The binder, a nanobody, covers a surface of the actinomycete twitching motility protein PilT that is formed by the target's N-terminal segment, neighboring strands and loops, and helical residues. Aliphatic and charged side chains lie side by side across this surface.

Target sequence: MNQVAATVVDTDVFSLMYLRRANNDSRVAGWREYLTGRRVLISFQTRAEVLVGARSAQWGGRRMAETIEILDRTPTIRPDNEVVDAYAELAAECRRIGHGLQAREHTGDRWVAACAIAKRLDLLAGDAIYQGAPNLVVHS

Starting binder sequence: QLQLVESGGGLVQAGGSMRLSCAASRNIINFSMGWHRQAPGKQRELVAKIWDDSTYYADSVKGRFTISRDNTKNTVYLQMNSLKVEDTAVYYCAALALDTVDLYWGQGTQVTVSS

Predicted complex (target, then binder):
């Protein structure tokens, strides 16, 4: 069965699938199968997190250039008005129901979730924080 | 900018058929096109999608509904057969631009299936 889908991936999935050359994460095979035939999308937040990580780890010029090229060709959800509205609704609802995405340390995760919600897209997530988030379809 | 205009909704008896159309204001080749529906008191749900001639259907409609598109007319269709009362909803056309990730919605068209 062909899957006609565009899927948002969180930063863990994106990094392990496309930026790391070698890893032993047991989930990668399942993620690869799920993503077969799907367009991979990221949040603006994921682009920022990748660049922060690369700069903090002082990646060399060649590795940095390769990473920027991958980011530049990956369709990226911008924080447009629909995303901002989804963020506000998600944050308020998470506070109401006590979901962990309400916490300050998960602000980046809230932006990733809001991007997927606003564009009516599923999220493939390596981080468990997204499970049970209101109005979000999460795969892992 | 993309404008979507649905047509074809109305009243139909259970077991009947109906075809919905969604006319786009420009070509749709780089869009994932879909139909969603919203029944009273329920959240909007995906019914069918089409991208590059690949299709997806929700389990509740598989085998009864067919999505198709005519790129020369910038139009997407939903052929609905063997209609059930539970198919009663407002049906919305949706388009997702795969390069910019912009999402566009039509105004919706009411489908009412009577027993």
């Amino acid at each position: 069965m062909n899957q006609v889908a565009a899927t948002v991936v969180d930063t863990d999935v994106f990094s392990l699938m496309y930026l790391r050359r070698a890893n032993n994460d047991s989930r990668v095979a399942g993620w690869r199968e799920y993503l077969t035939g799907r367009r991979v999308l990221i949040s603006f937040q994921t682009r920022a997190e990748v660049l922060v990580g690369a700069r903090s780890a002082q990646w060399g010029g060649r590795r940095m250039a390769e990473t920027i090229e991958i980011l530049d060709r990956t369709p990226t959800i911008r924080p447009d008005n629909e995303v901002v509205d989804a963020y506000a609704e998600l944050a308020a609802e998470c506070r109401r129901i006590g979901h962990g995405l309400q916490a300050r340390e998960h602000t980046g995760d809230r932006w990733v979730a809001a991007c997927a919600i606003a564009k009516r897209l599923d999220l493939l997530a390596g981080d468990a924080i997204y499970q049970g988030a209101p109005n979000l379809v999460v795969h892992s | 900018q993309l404008q979507l205009v649905e047509s074809g909704g109305g009243l139909v008896q259970a077991g009947g058929s109906m075809r919905l159309s969604c006319a786009a204001s420009r070509n749709i080749i780089n869009f994932s096109m879909g139909w969603h529906r919203q029944a009273p008191g329920k959240q909007r749900e995906l019914v069918a999608k089409i991208w590059d001639d690949s299709t997806y259907y929700a389990d509740s409609v598989k085998g009864r509904f067919t999505i198709s598109r005519d790129n020369t007319k910038n139009t997407v269709y939903l052929q609905m057969n063997s209609l059930k009362v539970e198919d009663t909803a407002v049906y919305y056309c949706a388009a997702l631009a795969l390069d910019t990730v912009d999402l566009y919605w039509g105004q919706g068209t009411q489908v009412t299936v009577s027993s």

Every structure and outcome described here is computed by structure prediction, and no binding was measured. Numbering is sequential along each chain and follows no antibody scheme. Each variant is built on and compared with the baseline, the best design up to that point.

## Variant 1: Lys49Trp/Ile50Tyr

Far weaker binding is computed for Lys49Trp/Ile50Tyr, and the starting design remains the baseline. In the binder's CDR2, Lys49 rests against target Val4, while Ile50 has no consistent target contact. The variant cannot be placed reliably on PilT. The added aromatic bulk may be hard to accommodate, but neither replacement is tested alone.

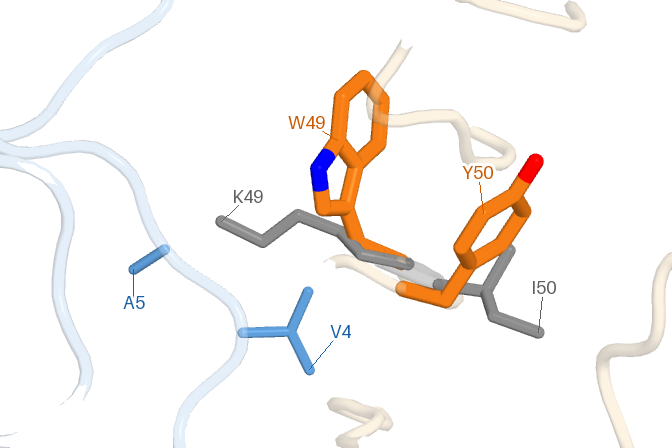
Lys49Trp/Ile50Tyr is overlaid on the baseline pose near target Val4 and Ala5, with old side chains gray, new ones orange and target residues blue. Each close-up shows one of several predicted models, with close polar atoms joined by dashes; some don't hold up in repeat predictions, and the text doesn't count them.

## Variant 2: Asp102Thr

With Asp102Thr, predicted binding gets much worse, so the baseline stands. Asp102 in CDR3 forms a salt bridge with target Arg78, although it also lies near the like-charged target Asp80. Neutral threonine leaves the binding mode uncertain, suggesting that the attraction outweighs the repulsion.

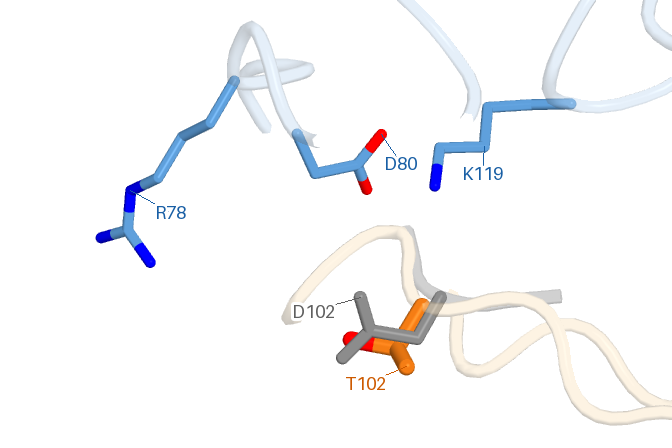
Asp102Thr is shown with target Arg78, Asp80 and Lys119.

## Variant 3: Ser54Asn/Leu96Asn

The Ser54Asn/Leu96Asn form is expected to grip the target far less tightly and is set aside. Ser54 in CDR2 makes no lasting contact, whereas Leu96 in CDR3 lies against target Leu121. No dependable complex emerges for the variant. Loss of the hydrophobic leucine pairing is a plausible cause, though Ser54Asn may contribute.

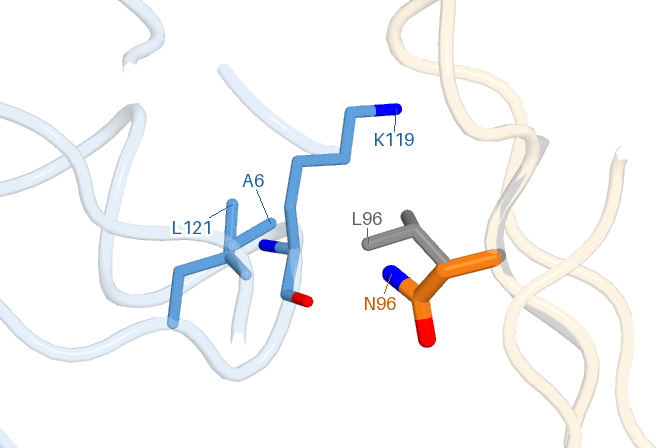
Leu96Asn is overlaid on the baseline pose beside target Ala6, Lys119 and Leu121.

## Variant 4: Leu103Gln

The computation gives much weaker binding for Leu103Gln, which is not kept. Leu103 in CDR3 leans on target Lys119, and with glutamine the binder has no well-defined placement. A lysine's long hydrocarbon stem can serve as a nonpolar surface, which probably suits leucine better than an amide.

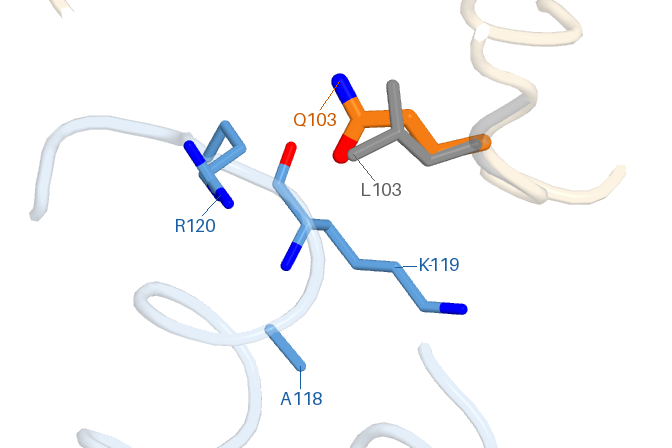
Leu103Gln is overlaid on the baseline pose beside target Ala118, Lys119 and Arg120.

## Variant 5: Asp102Gly

For Asp102Gly, modelled binding worsens sharply, and aspartate stays. Glycine cannot form the salt bridge to target Arg78, and the docking becomes unreliable. Since threonine and glycine differ greatly in shape and flexibility, the missing negative charge is the likeliest common cause.

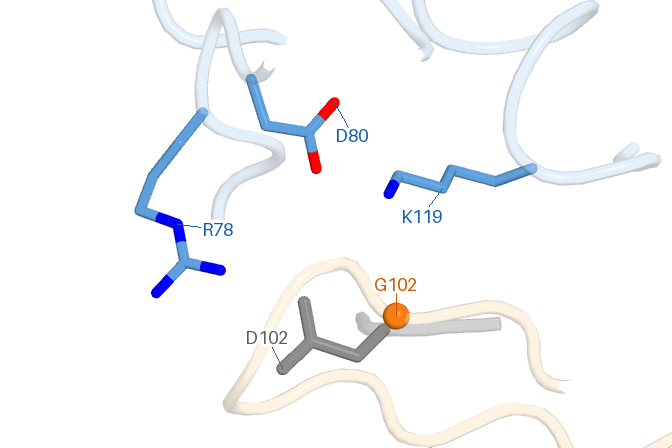
Asp102Gly is overlaid on the baseline pose beside target Arg78, Asp80 and Lys119.

## Variant 6: Leu98Tyr

The Leu98Tyr binder is predicted to hold the target much less tightly and is dropped. Leu98 in CDR3 only grazes target Ala6, Arg39 and Pro75, yet tyrosine yields no trustworthy arrangement of the complex. Such light contacts hardly explain the loss, although the larger ring may lack room.

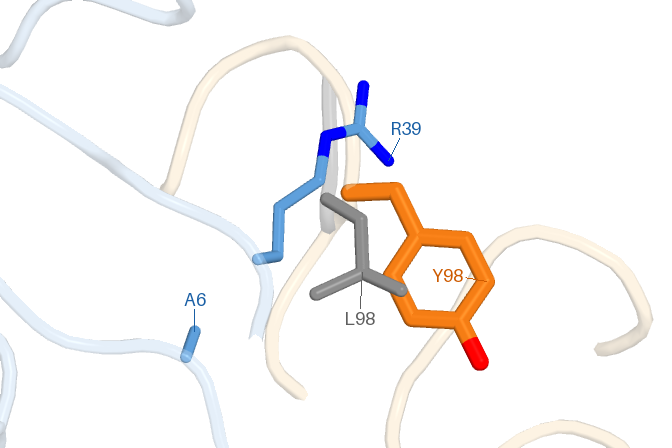
Leu98Tyr is overlaid on the baseline pose beside target Ala6 and Arg39.

## Variant 7: Trp51Leu

Far tighter binding is computed for Trp51Leu, which becomes the baseline. Trp51 in CDR2 sits against target Val4, whereas leucine meets target Arg39. That arginine also gains a salt bridge from binder Asp52 and packing from binder Leu98. Binder Thr100 adds a backbone hydrogen bond to target Arg78, while framework Gln43 loses its hydrogen bond to target Asn135. The smaller side chain appears to let CDR2 and CDR3 settle more closely on the target.

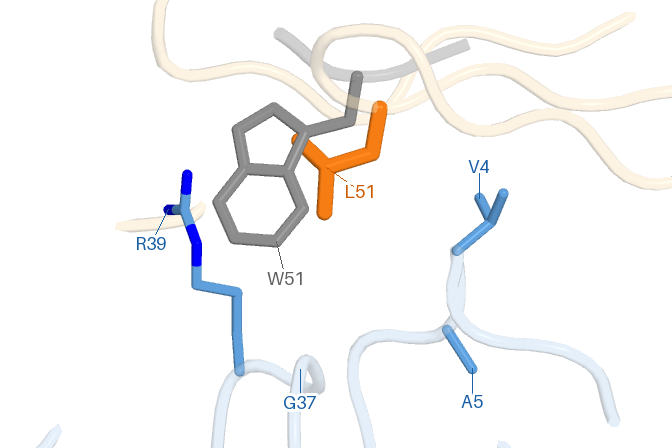
Trp51Leu is shown with target Val4, Ala5, Gly37 and Arg39.

## Variant 8: Tyr56Arg

With Tyr56Arg, predicted binding gets better, and the replacement is carried forward. Tyr56 in CDR2 lies along target Asn2 and Val4. Arginine keeps the Val4 contact and forms a salt bridge with target Asp122, which plausibly accounts for the gain in this background.

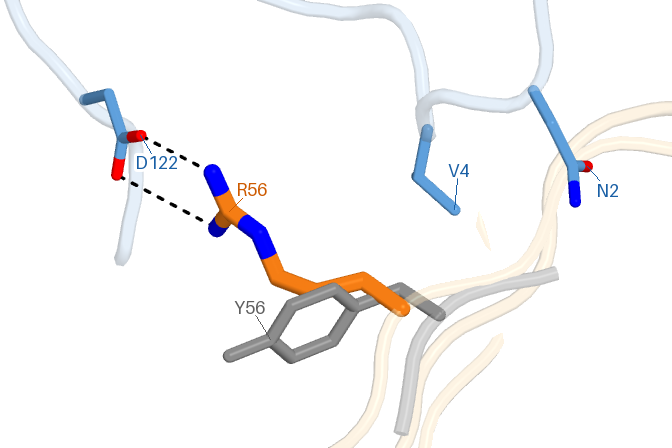
Tyr56Arg is shown with target Asn2, Val4 and Asp122.

## Variant 9: Thr100Ala

The Thr100Ala form is expected to grip far less tightly, so threonine is retained. Thr100 in CDR3 only brushes target Thr76, and alanine makes similarly faint contact with target Arg78. Elsewhere, Asn30 in CDR1 loses its hydrogen bond to target Arg39. The local contacts do not explain so large an effect, but the branched threonine may help to shape the loop.

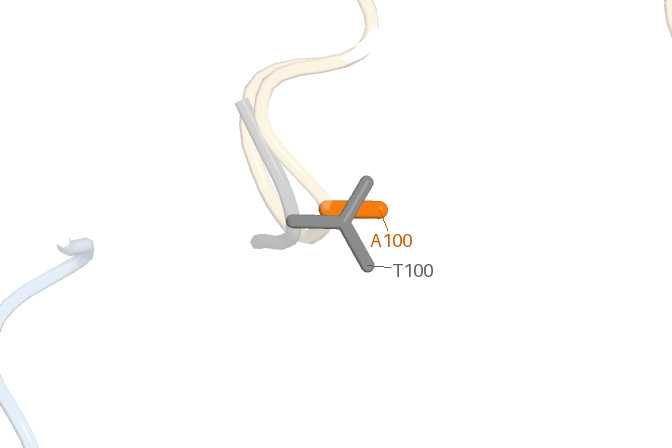
Thr100Ala is shown with no target residue close enough to be drawn.

## Variant 10: Thr55His

Essentially unaltered binding is computed for Thr55His, and the baseline is unchanged. Thr55 in CDR2 scarcely reaches target Asn2. Histidine rests on target Met1 and hydrogen bonds to its backbone, while its own backbone pairs with that of target Gln3. These extra contacts may bring little because a chain terminus is often mobile and exposed to water.

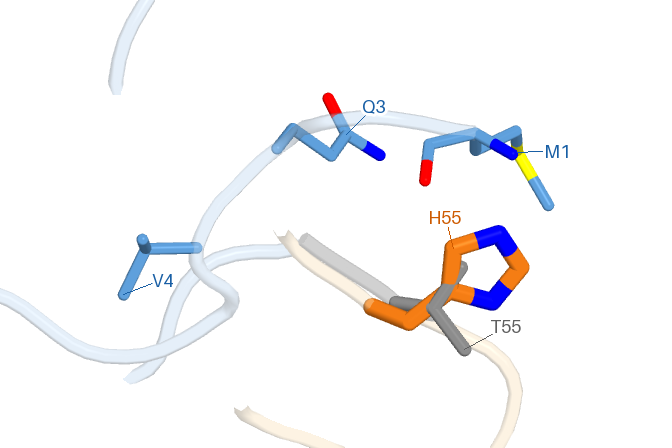
Thr55His is shown with target Met1, Gln3 and Val4.

## Variant 11: Ser32Leu/Ala97Asp

For Ser32Leu/Ala97Asp, modelled binding improves, and both replacements enter the baseline. In CDR1, leucine turns the marginal contact of Ser32 with target Val4 into fuller packing. Position 97 in CDR3 has no persistent target contact as either alanine or aspartate. The new packing may help, but an indirect contribution from Asp97 cannot be excluded.

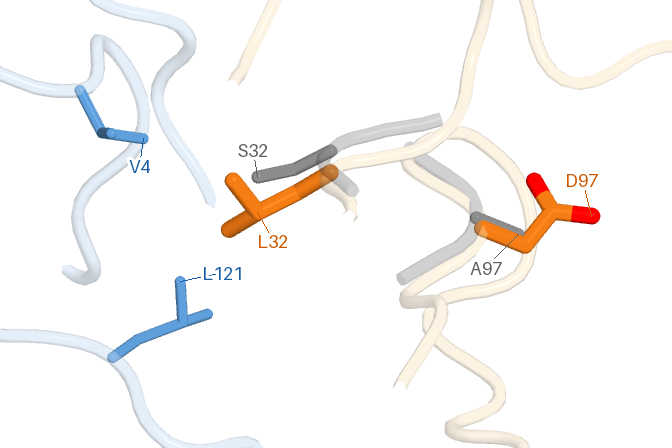
Ser32Leu/Ala97Asp is shown with target Val4 and Leu121.

## Variant 12: Leu96Glu

The Leu96Glu binder is predicted to hold the target much more loosely and is discarded. In the baseline, binder Leu96 nestles against target Lys119 and Leu121. Glutamate could in principle pair with the lysine, but no reliable binding mode results. Together with the earlier variant carrying asparagine here, this suggests a need for a nonpolar side chain.

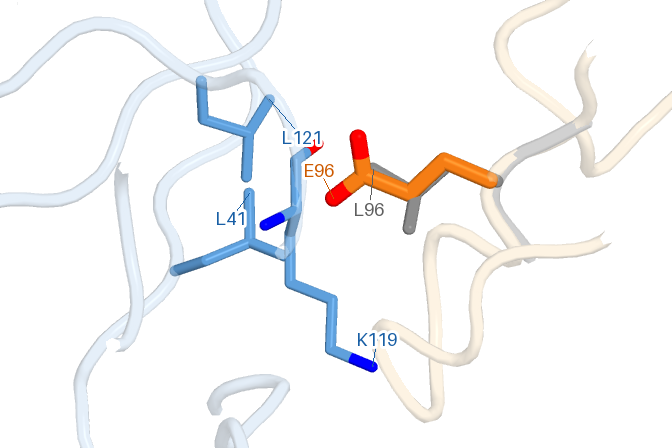
Leu96Glu is overlaid on the baseline pose beside target Leu41, Lys119 and Leu121.

## Variant 13: Leu32Asn

The computation gives weaker binding for Leu32Asn, which is not adopted. Binder Leu32 sits against target Val4, whereas asparagine only skims target Val4 and Ala6. The polar side chain seems to give up packing without gaining anything in return.

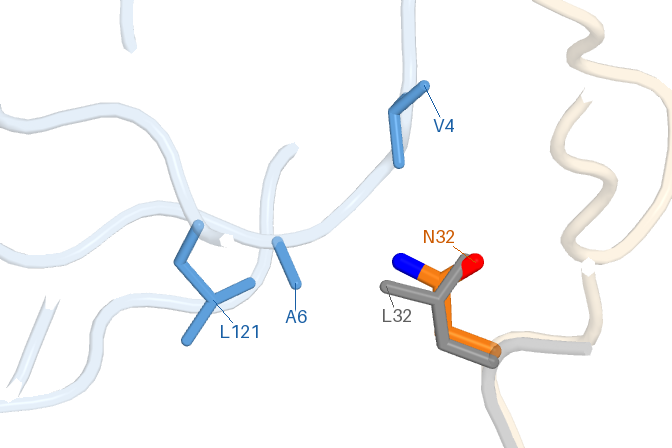
Leu32Asn is shown with target Val4, Ala6 and Leu121.

## Variant 14: Asn30His/Lys49Ile

With Asn30His/Lys49Ile, predicted binding gets worse, and neither replacement is kept. Binder Asn30 hydrogen bonds to target Arg39, but histidine finds no steady partner. Binder Ile49 contacts target Val4, as the lysine does. The backbone hydrogen bond between binder Thr100 and target Arg78 also disappears. The lost bonds may explain the decline, which cannot be assigned to either replacement alone.

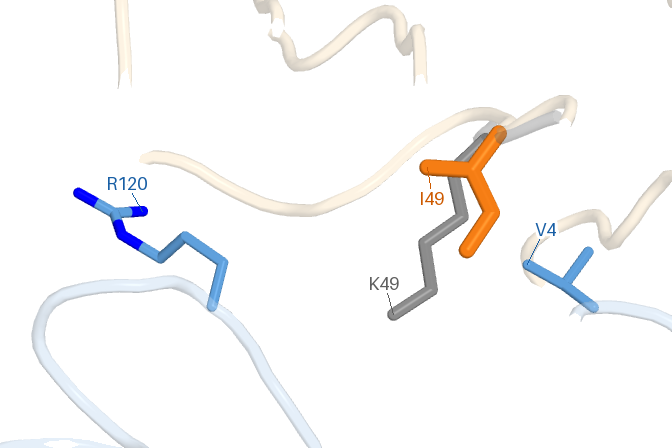
Lys49Ile is shown with target Val4 and Arg120.

## Variant 15: Leu32Glu/Arg56Tyr

The Leu32Glu/Arg56Tyr form is expected to grip the target more tightly and becomes the baseline. Binder Glu32 gives up the leucine's packing against target Val4 and lightly touches target Ala5, Ala6 and Leu121. The restored Tyr56 trades the salt bridge with target Asp122 for contact along target Asn2, Gln3 and Val4. Binder Leu51 regains packing against target Arg39 and framework Lys62 reaches target Asn2, while binder Lys49 leaves target Val4.

Earlier variants favor leucine over asparagine at position 32 and arginine over tyrosine at 56. These preferences therefore seem to depend on context, and the pair may act through a small shift in how the binder sits.

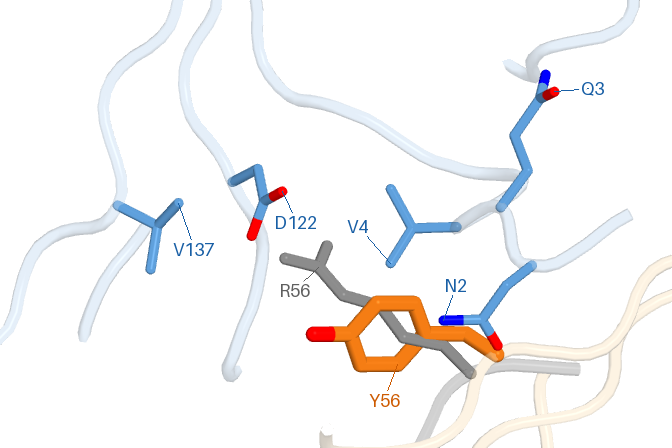
Arg56Tyr is shown with target Asn2, Gln3, Val4, Asp122 and Val137.

## Variant 16: Val101Gln

Far weaker binding is computed for Val101Gln, so valine stays. Val101 in CDR3 fits among target Leu41, Pro75, Thr76, Ile77 and Lys119 and makes a backbone hydrogen bond to that lysine. Glutamine still meets Leu41, Ile77 and Lys119, but the other contacts and the hydrogen bond are lost, and the binder docks differently. This largely nonpolar pocket probably suits a compact hydrophobic residue better than a longer, polar one.

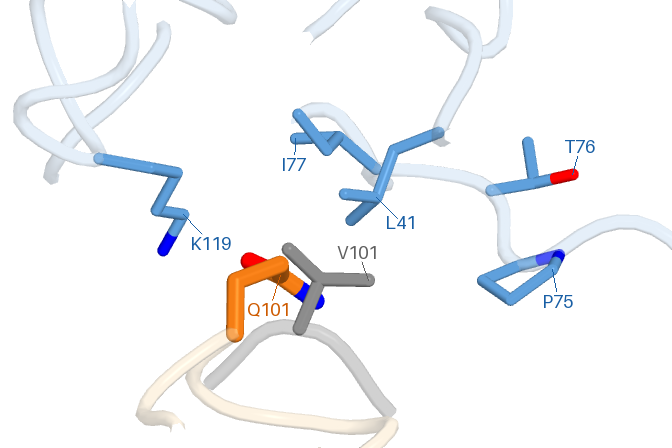
Val101Gln is shown with target Leu41, Pro75, Thr76, Ile77 and Lys119.

## The best design and what PilT favors

Variant 15 ranks highest, with far better predicted binding than the start and a confidently modelled interface. Its net replacements are Ser32Glu/Trp51Leu/Ala97Asp.

Final binder sequence: QLQLVESGGGLVQAGGSMRLSCAASRNIINFEMGWHRQAPGKQRELVAKILDDSTYYADSVKGRFTISRDNTKNTVYLQMNSLKVEDTAVYYCAALDLDTVDLYWGQGTQVTVSS

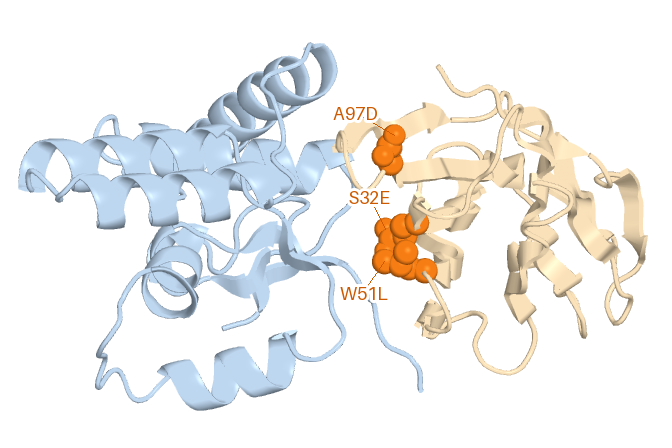
The final complex is shown with the target pale blue, the binder pale orange and the side chains that differ from the start as orange spheres.

The predictions favor a CDR3 with aliphatic side chains at Leu96, Val101 and Leu103, covering the target patch around Leu41, Ile77, Lys119 and Leu121. They also favor a negative charge at binder position 102, opposite target Arg78, and threonine at 100 despite its sparse contacts. Target Arg39 forms a second center, surrounded by the binder's hydrogen-bonding Asn30, acidic Asp52 and nonpolar Leu51 and Leu98.

The target's N-terminal segment appears more tolerant. Binder position 55 accepts threonine or histidine, and positions 32 and 56 are best judged together, with glutamate and tyrosine the highest-ranked pairing tried. On the binder, the predictions argue against large aromatic residues at 51 and 98, polar replacements at 96, 101 and 103, alanine at 100, and loss of the charge at 102.